The target is a DUF5666 domain-containing protein from Myxococcota.

Target sequence: MGRRMRLVAASSLGLGFGFGVALVPAVAQQEKAPQGEMEVTGPVTNLSGTCPSLQFTIATQQVTTDANTEFDDGTCDAIVNGLAVEVEGMVGSDGVLAAEEVDLKVD

Starting antibody Fv, numbered sequentially along each chain: VH: QVQLQESGPGLVQPSQSLSITCTVSGFSLTDSGVHWVRQSPGKGLEWLGVISKSGTTHYNAAFISRLSISKDNSKSQVFFKMNSLQTNDTAIYFCVRRSVISTEDVYWGQGTLVTVSA VL: DVLMTQTPLSLPVSLGDQASISCRSSQTLLSSNGNSNLEWYLQKPGQSPKLLIYKASNRASGVPDRFSGSGSGTDFTLKISRVEAADLGVYYCFQKLNGIGTFGGGTKLEIK

Computed backbone of the complex, before any changes:
């Protein structure tokens, strides 16, 4: 039986509101179940890497992708900082979410 | 609680199209993808394609030219259509609910036999 | 496309024997967190397939501990420590890189 934790983006967190970015607001509906399964939604930040192997952050959650990652509603190359995405995957012992699915919330 | 049920034509003539409806209950098609798999005596299980919760489709390359999968979330139905059937397309066709995370939450329909015969 | 090669195609056993089934992927199934996204299914005659193992080594709920999965990356093994009559049927490995699934060709476990 798998357990899931959902992290859902909402309006700005008050982390230095006024940075003047047009980013989609990010926030957790709820964070953490340490069992490993996690779902997080919000804008991509701190993007690095080369497709299909990306690294980025959603709110406080570090995310990685790889060849096992399914990209829906767009391609890996369409992922940029500021894009809202929904990520499902498994959190390892290092606290990093290894994405199994990334759903791009493209306009 | 989670249930999937395939409804198909049973018998199809060569060169005709196959349409199967998978009706689901106990989960929302906006929360989970549905896969299509067939089983034939000569080939065992073959994965045919998937429609994700967002509606993105991925197809087995051998079938991509003649297969389409679609859904109606409000009706809890997934539609499978395959064109240009031949006798070697005779198989039991299944719809399968799988979590993207590859957890133990995998549910199969009972399958529907499709016979392609002149 | 990912090719899944499963051996043997037929595995005759006596009840109580240990059985071992191999699955090889043409591409690595290893994810960034160290899991390998490889599943094992059993299909008994007249039934829908049933998940036995997910993420290469995790037993699904209700699966007896005489079943074990091992391996990582491209080479995987399913072992049955003491075969029972209920274990007879066809075993399949399965992967889904980038949303594209592939089953292995199957291994029929049967009484010799």

Every structure and effect on binding described here came from computation, not from experiment.

The first candidate combined heavy-chain Ser52Pro and Lys53Tyr in CDR-H2, and predicted affinity fell. Ser52 had hydrogen-bonded to target Asp72, and Lys53 had formed salt bridges with target Glu39, Glu86 and Glu88. Neither replacement could offer the same chemistry, and the complex could no longer be modelled reliably, though the two effects could not be separated.

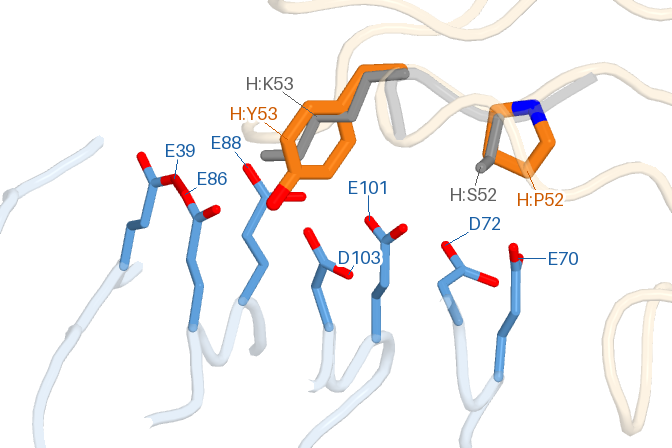
Heavy-chain Ser52Pro and Lys53Tyr, laid onto the earlier pose near target Glu39, Asp72, Glu86 and Glu88, with old side chains gray, new ones orange and target residues blue. These views use one predicted model apiece and draw its polar contacts as dashes; only those that persist from model to model count as bonds in the text.

Light-chain Asn98Val, in CDR-L3, also gave a poorer predicted binder. The asparagine had only brushed the target from Ala67 to Phe71, yet with valine no dependable binding mode emerged. Branching close to the backbone may have suited this loop poorly.

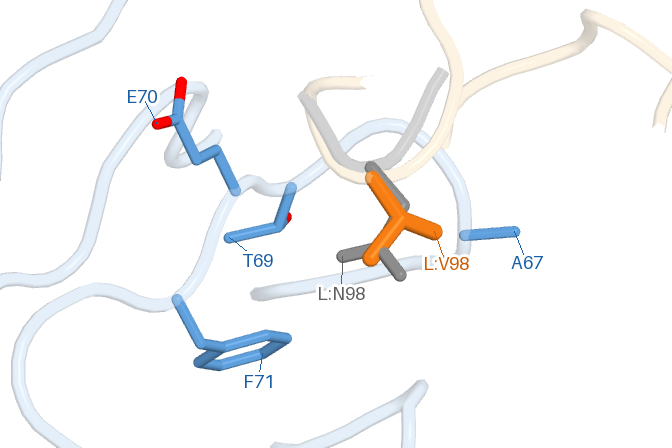
Light-chain Asn98Val near target Ala67, Thr69, Glu70 and Phe71.

Heavy-chain Ser102Tyr, in CDR-H3, left predicted affinity about the same. The serine had grazed target Glu100, whereas the tyrosine lay against target Arg4 and hydrogen-bonded to it. Heavy-chain Ile101 lost target Met90 and heavy-chain Thr103 lost target Glu37, perhaps cancelling the gain. The starting design remained the current lead.

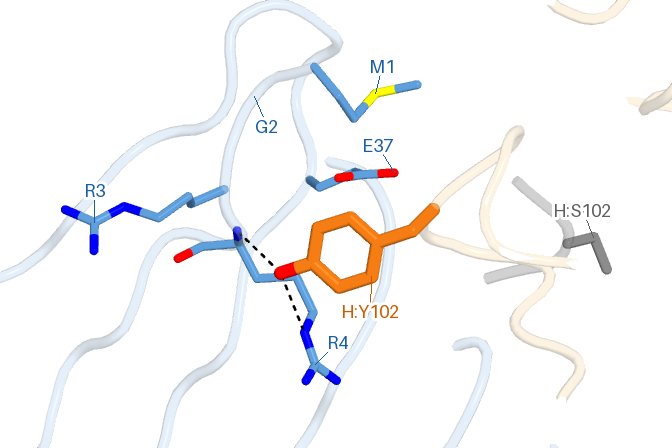
Heavy-chain Ser102Tyr near target Arg4 and Glu37, with the old binder laid onto the new pose.

With light-chain Gly99Lys, predicted affinity was lower. The glycine sat at the edge of target Glu70, so a positive charge might have seemed attractive, but the candidate could not be placed with confidence. This part of CDR-L3 may have lacked room for a long side chain.

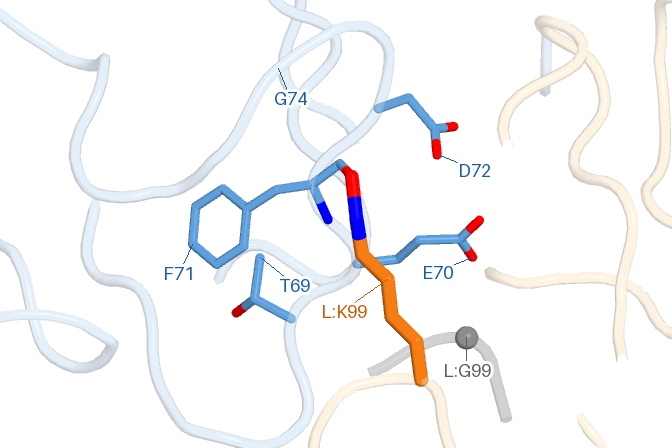
Light-chain Gly99Lys near target Glu70, Phe71 and Asp72.

Light-chain Asn98Tyr raised predicted affinity sharply and became the current lead. In place of the asparagine's glancing contacts, the tyrosine rested against target Ala67 and made a backbone-to-backbone hydrogen bond with it, plausibly seating CDR-L3 on that target loop. Heavy-chain Lys53 exchanged target Glu86 for Glu101, while light-chain Lys55 lost its salt bridge to target Glu100.

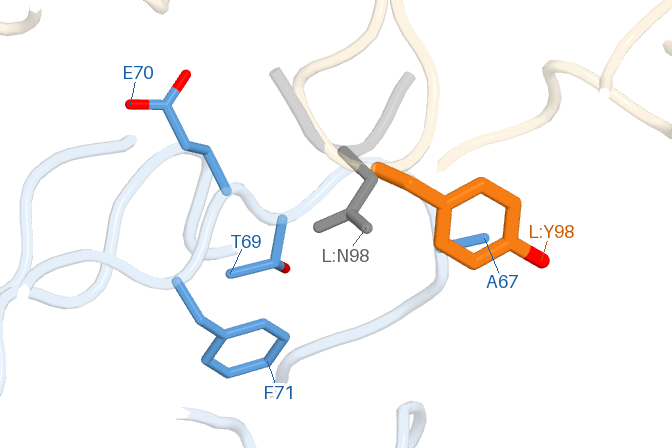
Light-chain Asn98Tyr beside target Ala67, Thr69, Glu70 and Phe71.

Heavy-chain Thr56Asn was expected to hurt binding badly. The threonine had leaned on target Asp72 and hydrogen-bonded to both the side chain and backbone of Asp73; asparagine merely skimmed that stretch. Nearby heavy-chain His58 also lost its hold on target Glu70 and Asp72. Threonine's compact pairing of hydroxyl and methyl apparently fitted in a way an amide could not.

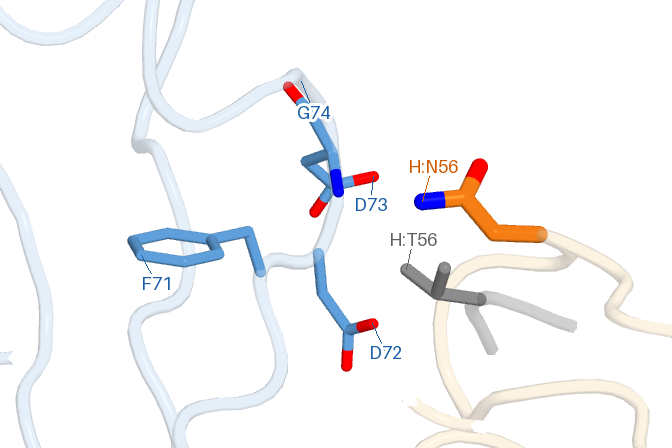
Heavy-chain Thr56Asn near target Phe71, Asp72, Asp73 and Gly74.

Predicted affinity rose with light-chain Ser32Asn in CDR-L1, and this candidate became the current lead. Asparagine kept the serine's hydrogen bonds to target Thr64 and Asp66, added one to the Thr65 backbone and settled against Asp66. The amide's extra reach seemed to suit this junction of strand and loop. Light-chain Lys96 also gained a salt bridge to target Glu70.

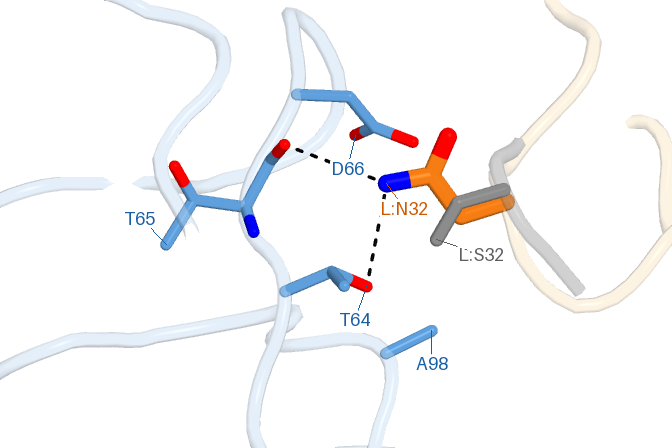
Light-chain Ser32Asn beside target Thr64, Thr65 and Asp66.

Heavy-chain Ser54Asn made no real difference to predicted affinity and was not kept. Serine had hydrogen-bonded to target Asp73, while asparagine touched and bonded to both Asp72 and Asp73. However, neighbouring heavy-chain Lys53 gave up target Glu39 and Glu88 and took up Asp103, so CDR-H2 appeared simply to trade contacts.

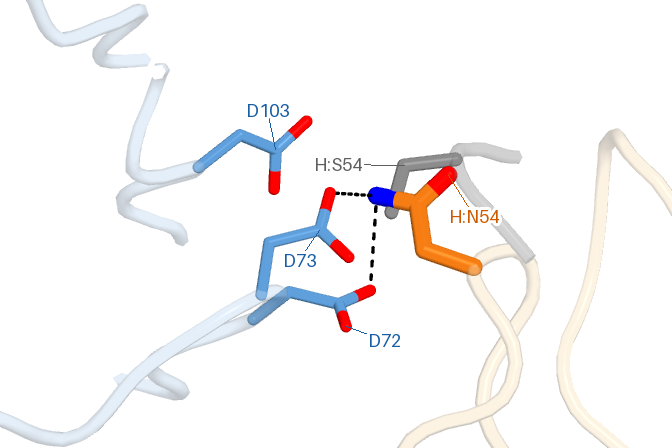
Heavy-chain Ser54Asn near target Asp72, Asp73 and Asp103.

For heavy-chain Ile101Met, predicted affinity was essentially unchanged, and the current lead stood. Methionine covered target Glu37, Glu88, Gly89 and Glu100 as isoleucine had, but missed Met90. Heavy-chain Ser54 gained hydrogen bonds as Lys53 lost salt bridges. This strand surface seemed to accept either hydrophobic shape.

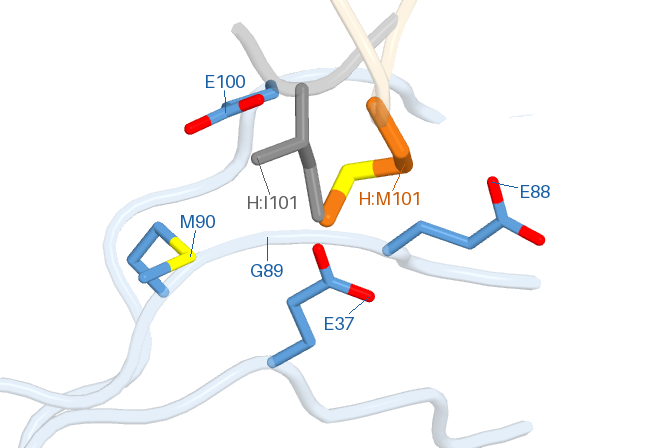
Heavy-chain Ile101Met against target Glu37, Glu88, Gly89, Met90 and Glu100.

Light-chain Lys96Arg, in CDR-L3, produced a poorer predicted binder. Both residues formed a salt bridge with target Glu70, so the local contact did not explain the result. The bulkier guanidinium may have shifted the binder, since heavy-chain Ser52 lost its bond to target Asp72 and heavy-chain Lys53 its bridge to Glu39.

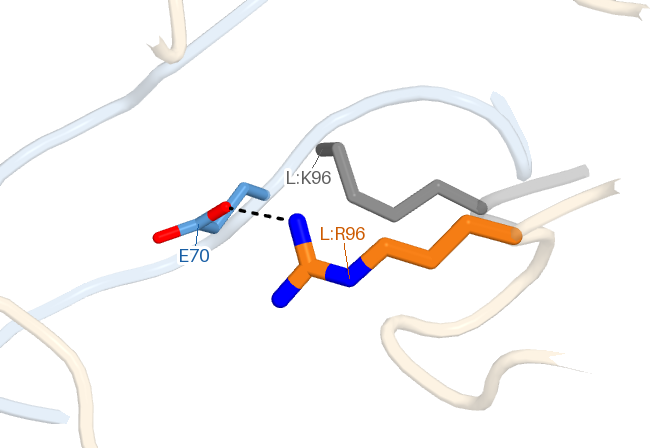
Light-chain Lys96Arg beside target Glu70.

Pairing heavy-chain Gly33Arg with Ser54Asn lowered predicted affinity steeply. Gly33, in CDR-H1, had made no consistent target contact, Ser54 had bonded to target Asp73, and the new candidate had no trustworthy placement. Because Ser54Asn alone had been neutral, suspicion fell on the arginine, which may have crowded the loops despite carrying a charge complementary to the target.

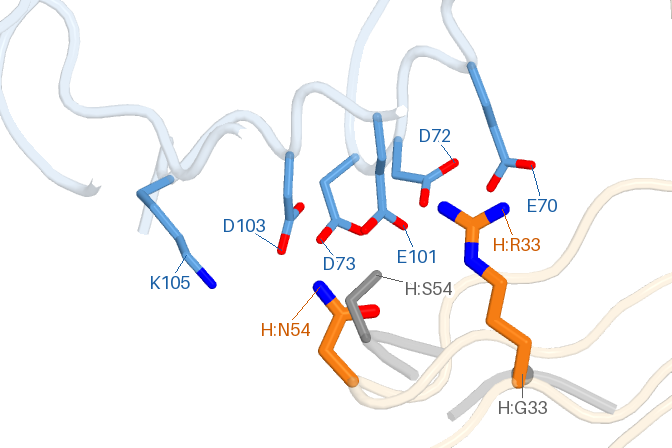
Heavy-chain Gly33Arg and Ser54Asn, laid onto the earlier pose near target Glu70, Asp72, Asp73 and Glu101.

Light-chain Asn33Ile neither raised nor lowered predicted affinity appreciably, and was set aside. Isoleucine extended the asparagine's contact with target Ala98 to Met90 and Gly92, a patch suited to a nonpolar side chain. Light-chain Leu30 meanwhile lost its backbone hydrogen bond to target Asn68, possibly offsetting the extra burial.

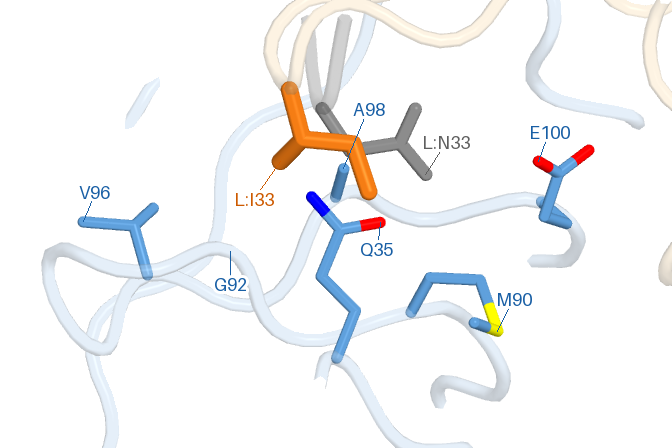
Light-chain Asn33Ile near target Met90, Gly92 and Ala98.

Predicted affinity fell with light-chain Tyr98Leu. Leucine retained both the contact and the backbone hydrogen bond with target Ala67 and even reached Pro52, although heavy-chain Lys53 lost target Glu39 and Glu88. Similar Lys53 losses had been tolerated before, so the contacts gave no clear explanation. Taken with the asparagine and valine results, this suggested a preference for tyrosine's ring beyond the backbone bond alone.

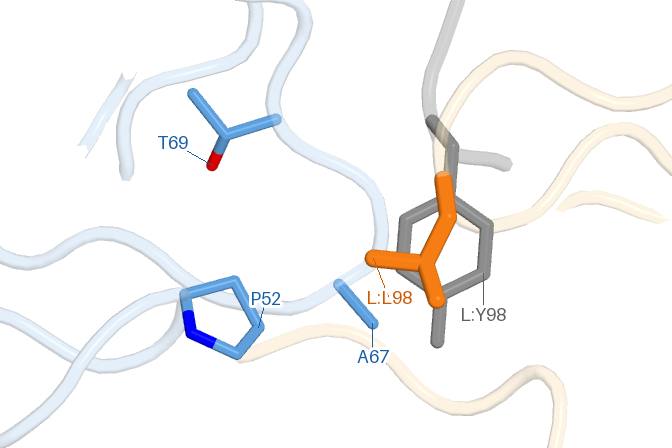
Light-chain Tyr98Leu near target Pro52, Ala67 and Thr69.

Light-chain Leu30Lys together with Asn32Phe gave a much poorer predicted binder. Position 30 lost its backbone hydrogen bond to target Asn68. Phenylalanine lay against target Thr64 and Val96 and kept the backbone bond to Asp66, but could not reproduce the amide's bonds to Thr64 and Thr65. Loss of this polar network was a likely cause, though neither substitution was tested alone.

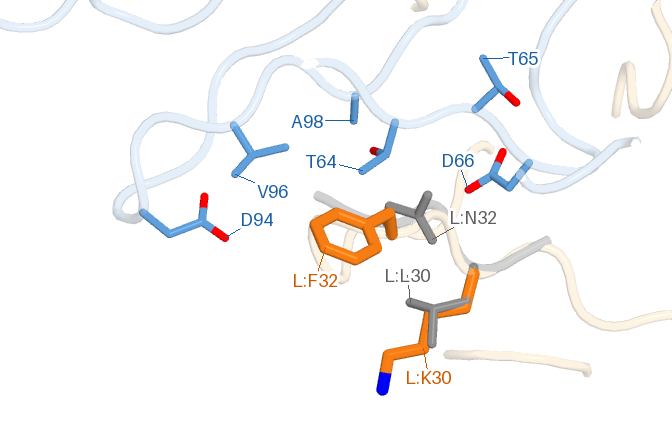
Light-chain Leu30Lys and Asn32Phe near target Thr64, Thr65, Asp66 and Val96.

The combination of light-chain Lys55Arg and Gly99Ala was expected to help, and it became the current lead. In CDR-L2, arginine only skirted target Gln35 and Met90, much as lysine had skirted Met90. Alanine turned the glycine's faint contact with target Glu70 into close packing, while light-chain Lys96 lost its salt bridge to that residue. A methyl may have filled a gap too small for lysine, but credit could not be assigned to either substitution.

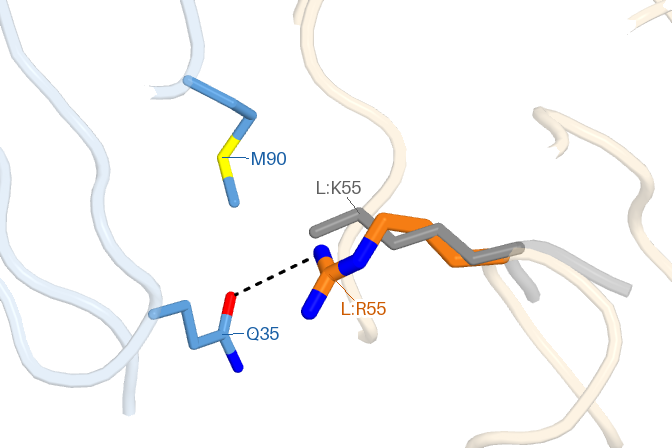
Light-chain Lys55Arg near target Gln35 and Met90.

Heavy-chain Thr103Glu sent predicted affinity far lower. The threonine had made only slight contact with target Glu37, but glutamate put a negative charge close to target Glu100. Repulsion probably unsettled the surrounding interface, where heavy-chain Lys53 lost target Glu39 and Glu101 and heavy-chain Val100 lost Glu88.

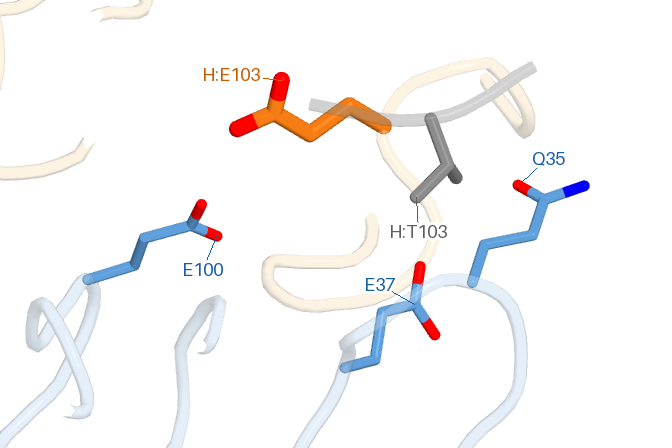
Heavy-chain Thr103Glu near target Gln35, Glu37 and Glu100.

With heavy-chain Ile101His and light-chain Asn32Gln, predicted affinity dropped markedly. Histidine hydrogen-bonded to target Glu100 and still touched Glu37, but abandoned the isoleucine's contacts with Glu88, Gly89 and Met90. Glutamine kept bonds to target Thr64, Thr65 and Asp66 and touched more surface, although light-chain Asn33 lost target Met90 and light-chain Asn37 lost Glu100. Reduced hydrophobic cover was a plausible cause, but the longer amide could also have displaced CDR-L1.

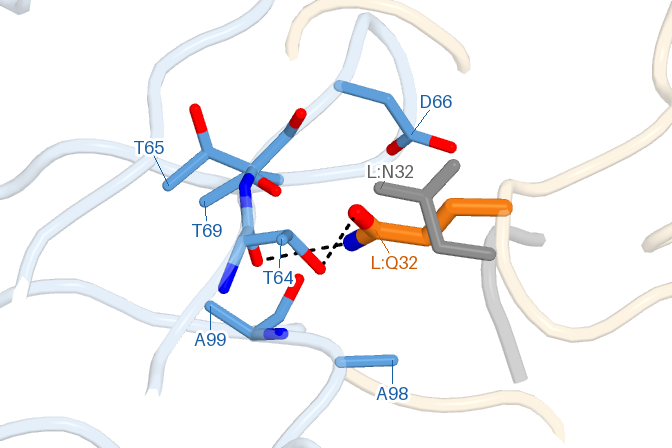
Light-chain Asn32Gln near target Thr64, Thr65, Asp66 and Ala98.

The best design overall carried light-chain Ser32Asn, Lys55Arg, Asn98Tyr and Gly99Ala, with the heavy chain unchanged. Its interface was modelled with confidence, and its predicted affinity was far higher than at the start.

Final sequence: VH: QVQLQESGPGLVQPSQSLSITCTVSGFSLTDSGVHWVRQSPGKGLEWLGVISKSGTTHYNAAFISRLSISKDNSKSQVFFKMNSLQTNDTAIYFCVRRSVISTEDVYWGQGTLVTVSA VL: DVLMTQTPLSLPVSLGDQASISCRSSQTLLSNNGNSNLEWYLQKPGQSPKLLIYRASNRASGVPDRFSGSGSGTDFTLKISRVEAADLGVYYCFQKLYAIGTFGGGTKLEIK

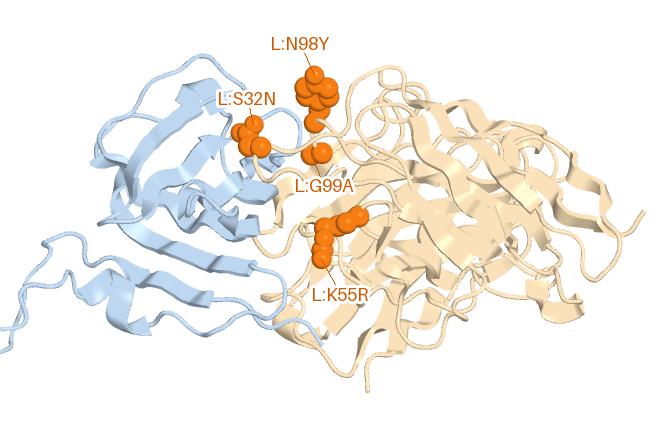
The whole final complex, with the target pale blue, the binder pale orange and side chains that differ from the start shown as orange spheres.

On the heavy chain, the predictions favored Lys53 facing the target's cluster of Glu39, Glu86, Glu88 and Glu101, with Ser54, Thr56 and His58 supplying hydrogen bonds to target Asp72 and Asp73. Threonine was strongly preferred to asparagine at 56, while 54 accepted serine or asparagine. Heavy-chain Val100 and either isoleucine or methionine at 101 gave hydrophobic cover to the target strands around Glu88 and Glu100.

On the light chain, they favored asparagine at 32 to bond with target Thr64 through Asp66, an intact Leu30 backbone bond to target Asn68, and tyrosine at 98 against target Ala67. Lysine was preferred at 96, as was a small residue at 99, with alanine there succeeding alongside Arg55.

The predictions argued against an acid at heavy-chain 103 and against paired substitutions that stripped hydrogen bonds from CDR-H2 or CDR-L1. Acidic as this surface was, they also disfavored putting long basic side chains in place of the glycines at light-chain 99 and, probably, heavy-chain 33. Added contacts often brought no predicted gain when others were lost elsewhere.